# Side-chain swaps in a minibinder against ZapA

This site on the Bacillota cell division protein ZapA posed a mixed chemical problem. A binder had to cover a largely nonpolar helical surface, satisfy the backbone of an exposed strand, and accommodate the polar side chains around both.

Target sequence: MANKIKLVVGGMDYIIQSDDDESYIRNIGDELNRRLEILSRKNPYLSTAMVAMLAALEFCDEAKKAQQEIEQLRLQHKSTLEELACSRLEADEAKREIERLGKENRMLRDKLENR

Starting binder, 94 residues: SRRRRRSRRERRRERSADELVRALFELARKRDDGEAFIIALIFALVLLLPGVAGGAGAVPVVQSVVEDALRAHRNGEIITIDLTETRRRLREAQ

A model of the two together, with the target as the first chain:
Amino acid sequence: MANKIKLVVGGMDYIIQSDDDESYIRNIGDELNRRLEILSRKNPYLSTAMVAMLAALEFCDEAKKAQQEIEQLRLQHKSTLEELACSRLEADEAKREIERLGKENRMLRDKLENR
Amino acid sequence: SRRRRRSRRERRRERSADELVRALFELARKRDDGEAFIIALIFALVLLLPGVAGGAGAVPVVQSVVEDALRAHRNGEIITIDLTETRRRLREAQ
């Protein structure tokens, strides 16, 4: 059962049901309130509704930019994993060759002893 | 010589975010200040959720959350938002 967390945002009470950590949900509420306060100060003649609309637009822009950054990091991560996989294959091939040569060396030594 | 060719995913994501902004304005249109505040707050809250994509399919999900919240508000009830269920529905709608 998800936790019920009471938040106060913009002077109104909300109940948030989430399986997220309570501190995370409270942090979201604090960030919303902080942004509303900043925008209200910058725009003293806007209604509280228009200030909230501006906050939503700013979060939308930030979400778009964050998503673009995540995609760039995902592509970099994929490229790094591919390079690592190639290096591991090369190391495994070298390891197998060392093992083969070691077995061959032992076999030749054994043949010399049976003479 | 293949430059500035954007992927189909990138173009879709950019259009999806514009659709959310349009939906926000359309939902808030002709609402009183209290209702418009609730709408904007729900959009902002959803946008702060990690892993949420703003696809065109997200609009019906967000609209449903808004309508439930406005109904609770009109009835004098405390607005309850189920973020776990909302996040799940948004992921399914991508």

All structures and outcomes here were predicted computationally, and none was tested by experiment. Each swap was made on the running best, initially the starting binder. Residues belong to the binder unless identified as the target's.

## 1. E10A

E10, in helix 1, had no persistent contact with the target. The predicted verdict on E10A was an equivalent binder. Alanine made no lasting contact either, so the swap apparently neither removed nor supplied an interaction.

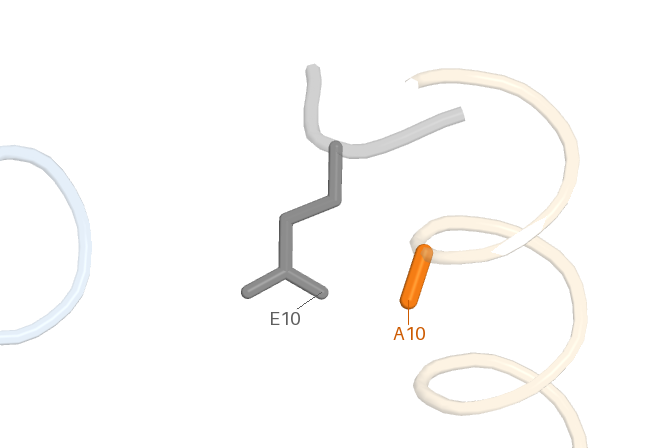
E10A, with the old binder overlaid on the new pose, in the close-up colours of gray for the old side chain, orange for the new and blue for target residues, none of which lay near enough to draw. Dashes in these pictures mark polar contacts in a single prediction; the text counts only contacts that most of the models share.

## 2. L24M

L24, in helix 1, only grazed target M53 and A56. Set against the running best, L24M was predicted to bind more strongly, and it became the new running best. Methionine settled against both residues, probably because its longer, unbranched chain reached a nonpolar surface that leucine could not fill. Elsewhere, R4, S7 and E10 engaged target Q72, E71 and Q68, respectively, while I38 and L45 lost contact with target M12 and L32.

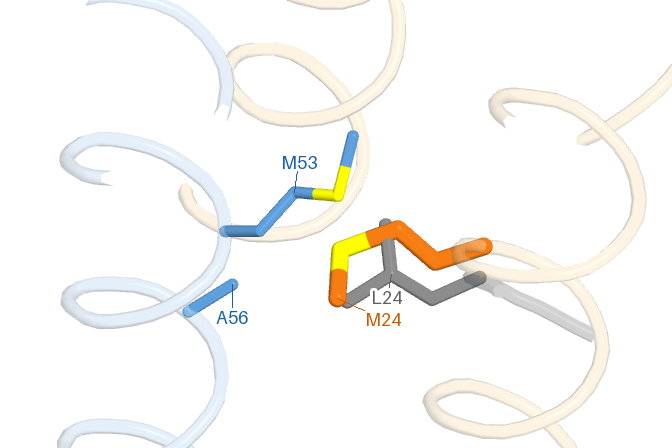
L24M with target M53 and A56.

## 3. E14Q

E14, in helix 1, formed a hydrogen bond with target Q68. E14Q left predicted binding essentially unmoved and was not kept. The neutral amide only brushed target K64 and Q68, suggesting that the original hydrogen bond, probably exposed to water, was worth little.

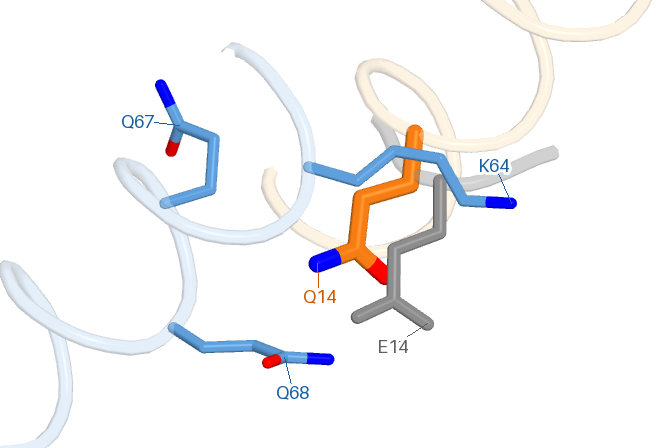
E14Q with target K64, Q67 and Q68.

## 4. D33P

D33, in helix 2, lightly touched target S47 and A49. The modelled affinity of D33P sank below that of the running best, and the swap was discarded. Proline kept only a faint contact with target A49. So small a change in contacts did not explain the loss, but proline lacks both a polar side chain and a backbone NH, and may have disturbed the helix or its approach to the target.

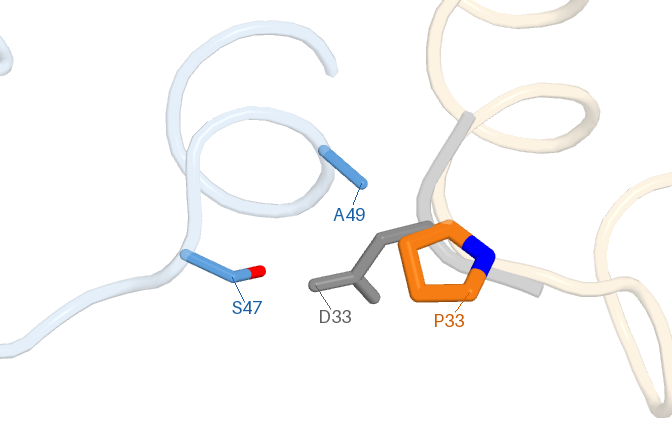
D33P with target S47 and A49.

## 5. E10A

With M24 in place, E10 lay against target Q68 and E71. The computed verdict on E10A in this setting was an equivalent binder, and E10 stayed. Alanine gave up both contacts, while R2 and R6 moved against target K78 and L75. The binder's N-terminal region seemed able to trade one set of contacts for another at little cost.

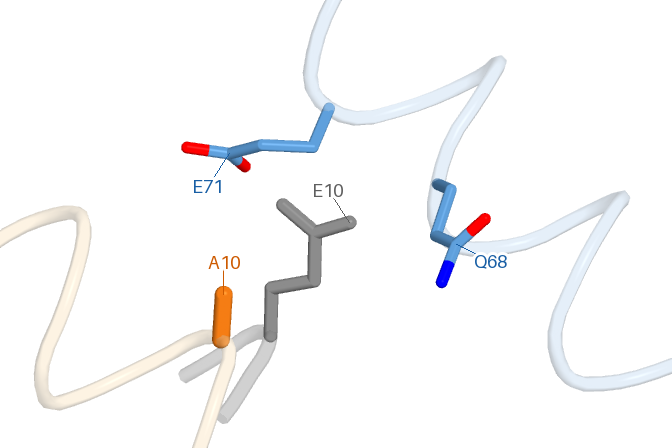
E10A with target Q68 and E71.

## 6. R13L

R13, in helix 1, rested on target Q67 and formed a hydrogen bond with it. Compared with the running best, R13L was predicted to bind about equally and was set aside. Leucine, unable to donate that bond, scarcely reached the glutamine, so this polar pairing was probably dispensable.

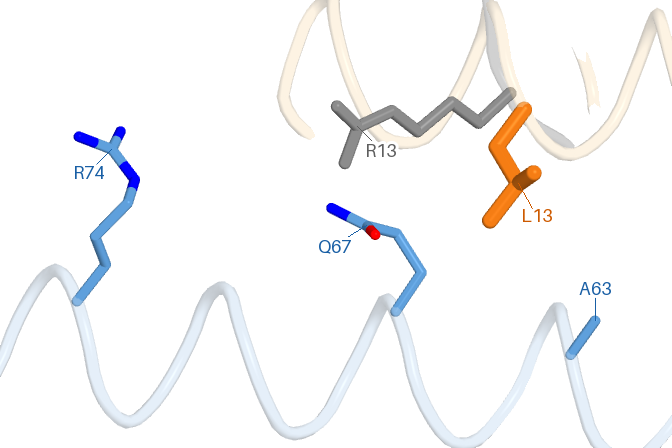
R13L with target A63, Q67 and R74.

## 7. F37W

F37, in helix 2, nestled among target G10, L36, T48, A49 and A52. F37W greatly impaired predicted binding and was rejected. Tryptophan retained target G10, L36 and A52 and reached V9, but lost T48 and A49. Farther along the helix, A44 parted from target F59. The larger indole probably could not sit in a hollow suited to a phenyl ring without displacing the helix.

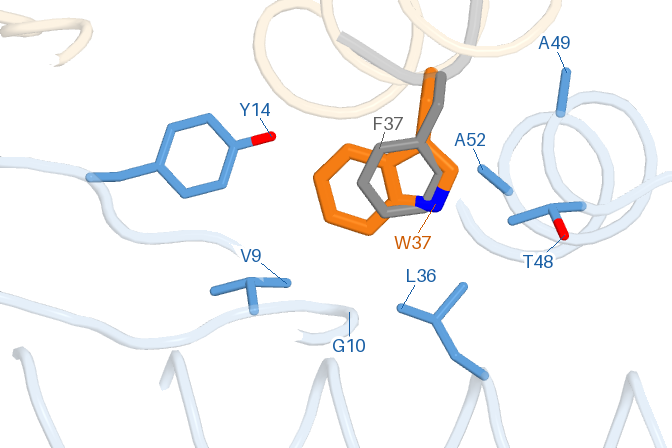
F37W with target V9, G10, Y14, L36, T48, A49 and A52.

## 8. R4F

R4, in the N-terminal loop, lay against target Q72 and was hydrogen-bonded to it. The expected affinity of R4F stayed level with the running best, which was retained. Phenylalanine preserved the contact without the bond, suggesting little need for arginine's charge or donor groups here.

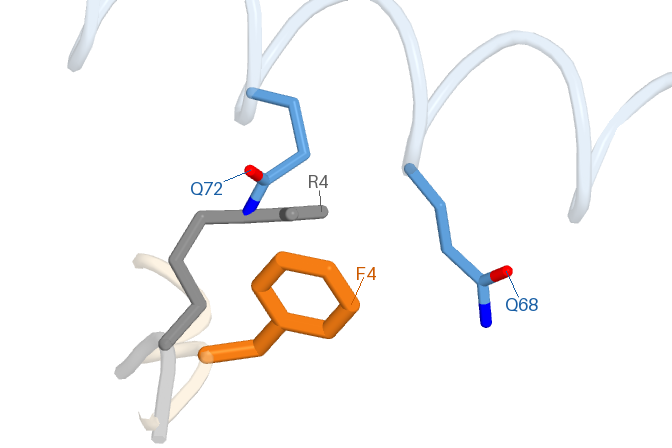
R4F with target Q68 and Q72.

## 9. A17Y

A17, in helix 1, touched target K64. The predicted verdict on A17Y was an improved binder, and it was carried forward with M24 as the running best. Tyrosine spread across target C60, A63 and K64. Its ring probably covered surface that a methyl group had left open, including the small side chains and the aliphatic stem of the lysine. The gain came despite the loss of the hydrogen bonds from R4 and S7 to target Q72 and E71.

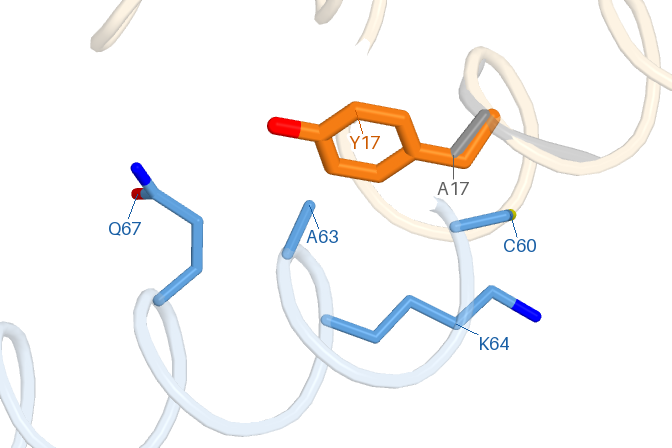
A17Y with target C60, A63, K64 and Q67.

## 10. E14Q

In the design carrying Y17, E14 contacted target K64 and formed a hydrogen bond with target Q68. Set against the running best, E14Q was an equivalent binder by prediction and was not adopted. Glutamine lay against both residues and bonded to the backbone of target K64, while Y17 slipped off target C60. As before, the negative charge appeared unnecessary.

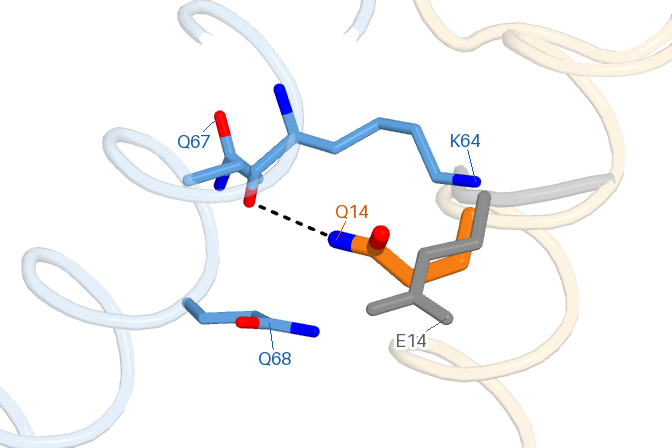
E14Q with target K64, Q67 and Q68.

## 11. T84V

T84, in helix 4, touched target D19 and formed a hydrogen bond with its backbone. T84V made no clear difference to modelled binding, so threonine remained. Valine, similar in shape but lacking the hydroxyl, rested on target S18 instead, and D82 lost its hydrogen bond to target Q17. These bonds probably gained little over solvation by water.

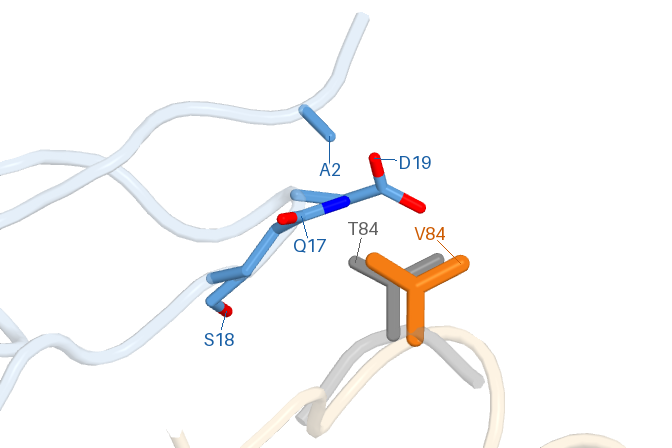
T84V with target A2, Q17, S18 and D19.

## 12. T80V

T80, in the binder's strand, lay across target I15 and Q17. The computed affinity of T80V held level with the running best, and the swap was dropped. Valine made the same contacts, consistent with a position served by a β-branched shape, with or without a hydroxyl.

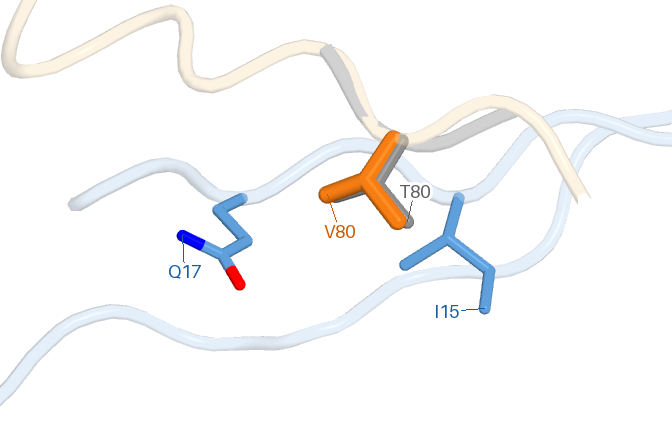
T80V with target I15 and Q17.

## 13. R4D

In the running best, R4 now only skimmed target Q72. The predicted verdict on R4D was an equivalent binder, and it was not retained. Aspartate found no lasting partner. Tolerance of positive, aromatic and negative side chains suggested that this position contributed little to the interface.

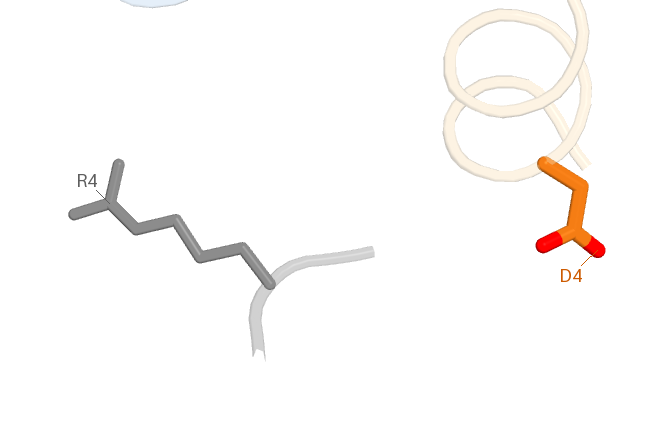
R4D, with the old binder overlaid on the new pose and no target residue near enough to draw.

## 14. S7A

S7, in the N-terminal loop, made marginal contact with target E71. Relative to the running best, S7A was expected to bind about as well, and serine stayed. Alanine had no regular contact with the target. The serine's hydrogen bond had come and gone among earlier variants and was probably too transient to matter.

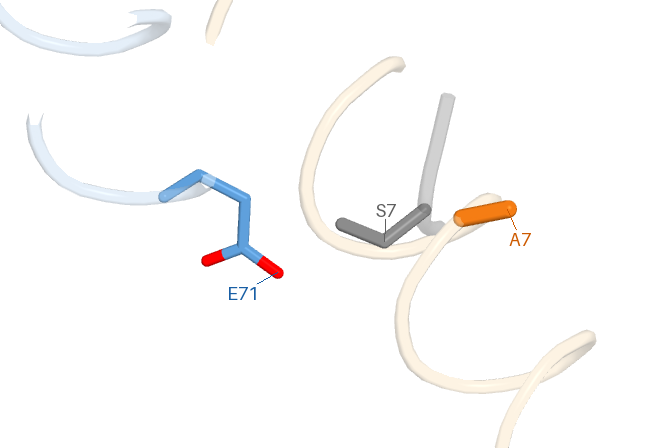
S7A with target E71.

## 15. I78F

I78, in the loop preceding the binder's strand, rested on target D13, Y14 and I15. I78F did not appreciably shift predicted binding and was not carried forward. Phenylalanine kept target D13 and I15 but lost Y14, so the extra bulk apparently found no additional surface to bury.

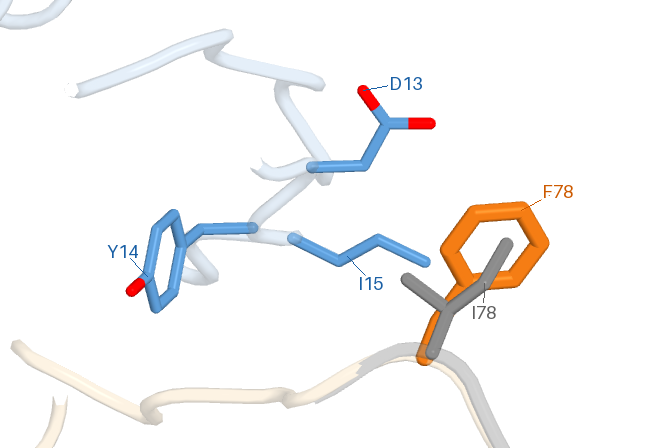
I78F with target D13, Y14 and I15.

## 16. R6A

R6, in the N-terminal loop, just reached target Q68. The modelled affinity of R6A remained close to that of the running best, which stood. Alanine lost the contact, and S7 regained its hydrogen bond to target E71. Both were probably minor rearrangements in a loosely held segment.

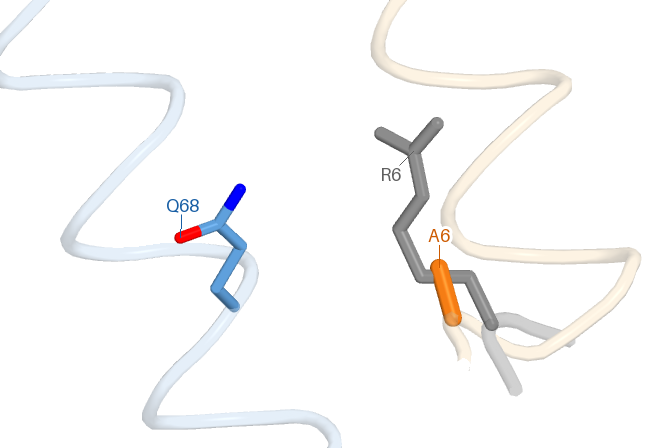
R6A with target Q68.

## 17. L83T

L83, in helix 4, lay against target I16 and S18 and made a backbone hydrogen bond with target Q17. The computed verdict on L83T was an equivalent binder, and leucine was kept. Threonine preserved that bond and the contact with target I16, and added hydrogen bonds to target S18 and the Q17 backbone. These may have merely offset the reduced nonpolar surface.

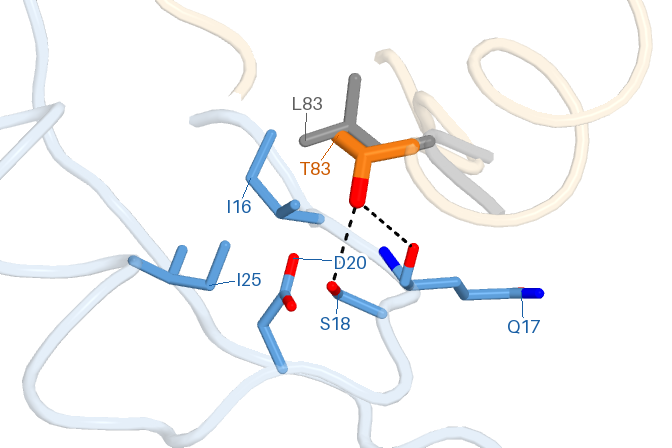
L83T with target I16, Q17, S18, D20 and I25.

## The best design and what the target favored

The best design carried L24M and A17Y. It was predicted to bind far better than the starting binder, with a confidently modelled interface.

Final sequence: SRRRRRSRRERRRERSYDELVRAMFELARKRDDGEAFIIALIFALVLLLPGVAGGAGAVPVVQSVVEDALRAHRNGEIITIDLTETRRRLREAQ

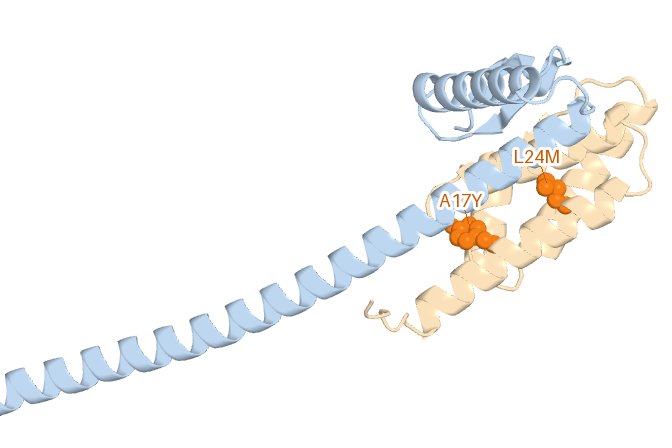
The final complex, with the target in pale blue, the binder in pale orange and the side chains changed from the start as orange spheres.

The predictions favored fuller nonpolar coverage of the target helix running from M53 to K64. On binder helix 1, this meant a long, flexible side chain at position 24, against target M53 and A56, and an aromatic ring at position 17, over target C60, A63 and K64. V21, F25 and A28 completed that face, and D18 formed a salt bridge with target K64, although these positions were not varied.

On helix 2, the predictions favored phenylalanine at position 37 and aspartate at position 33, which was hydrogen-bonded to target S47 in the final model. The untested A40, L41, A44, L45, L47 and L48 extended the nonpolar face over target residues including Y14, L32, A56 and F59. I79, I81 and L83 paired with target I15 and Q17 through backbone hydrogen bonds, and the side-chain swaps tried in this region were tolerated without benefit.

The substitutions to avoid, by these predictions, were tryptophan at position 37 above all, and proline at position 33. Changing the exposed polar residues near the N-terminus offered no predicted gain. Added reach or bulk was favored where a side chain had left neighboring nonpolar surface uncovered, and disfavored where the existing ring was already closely surrounded.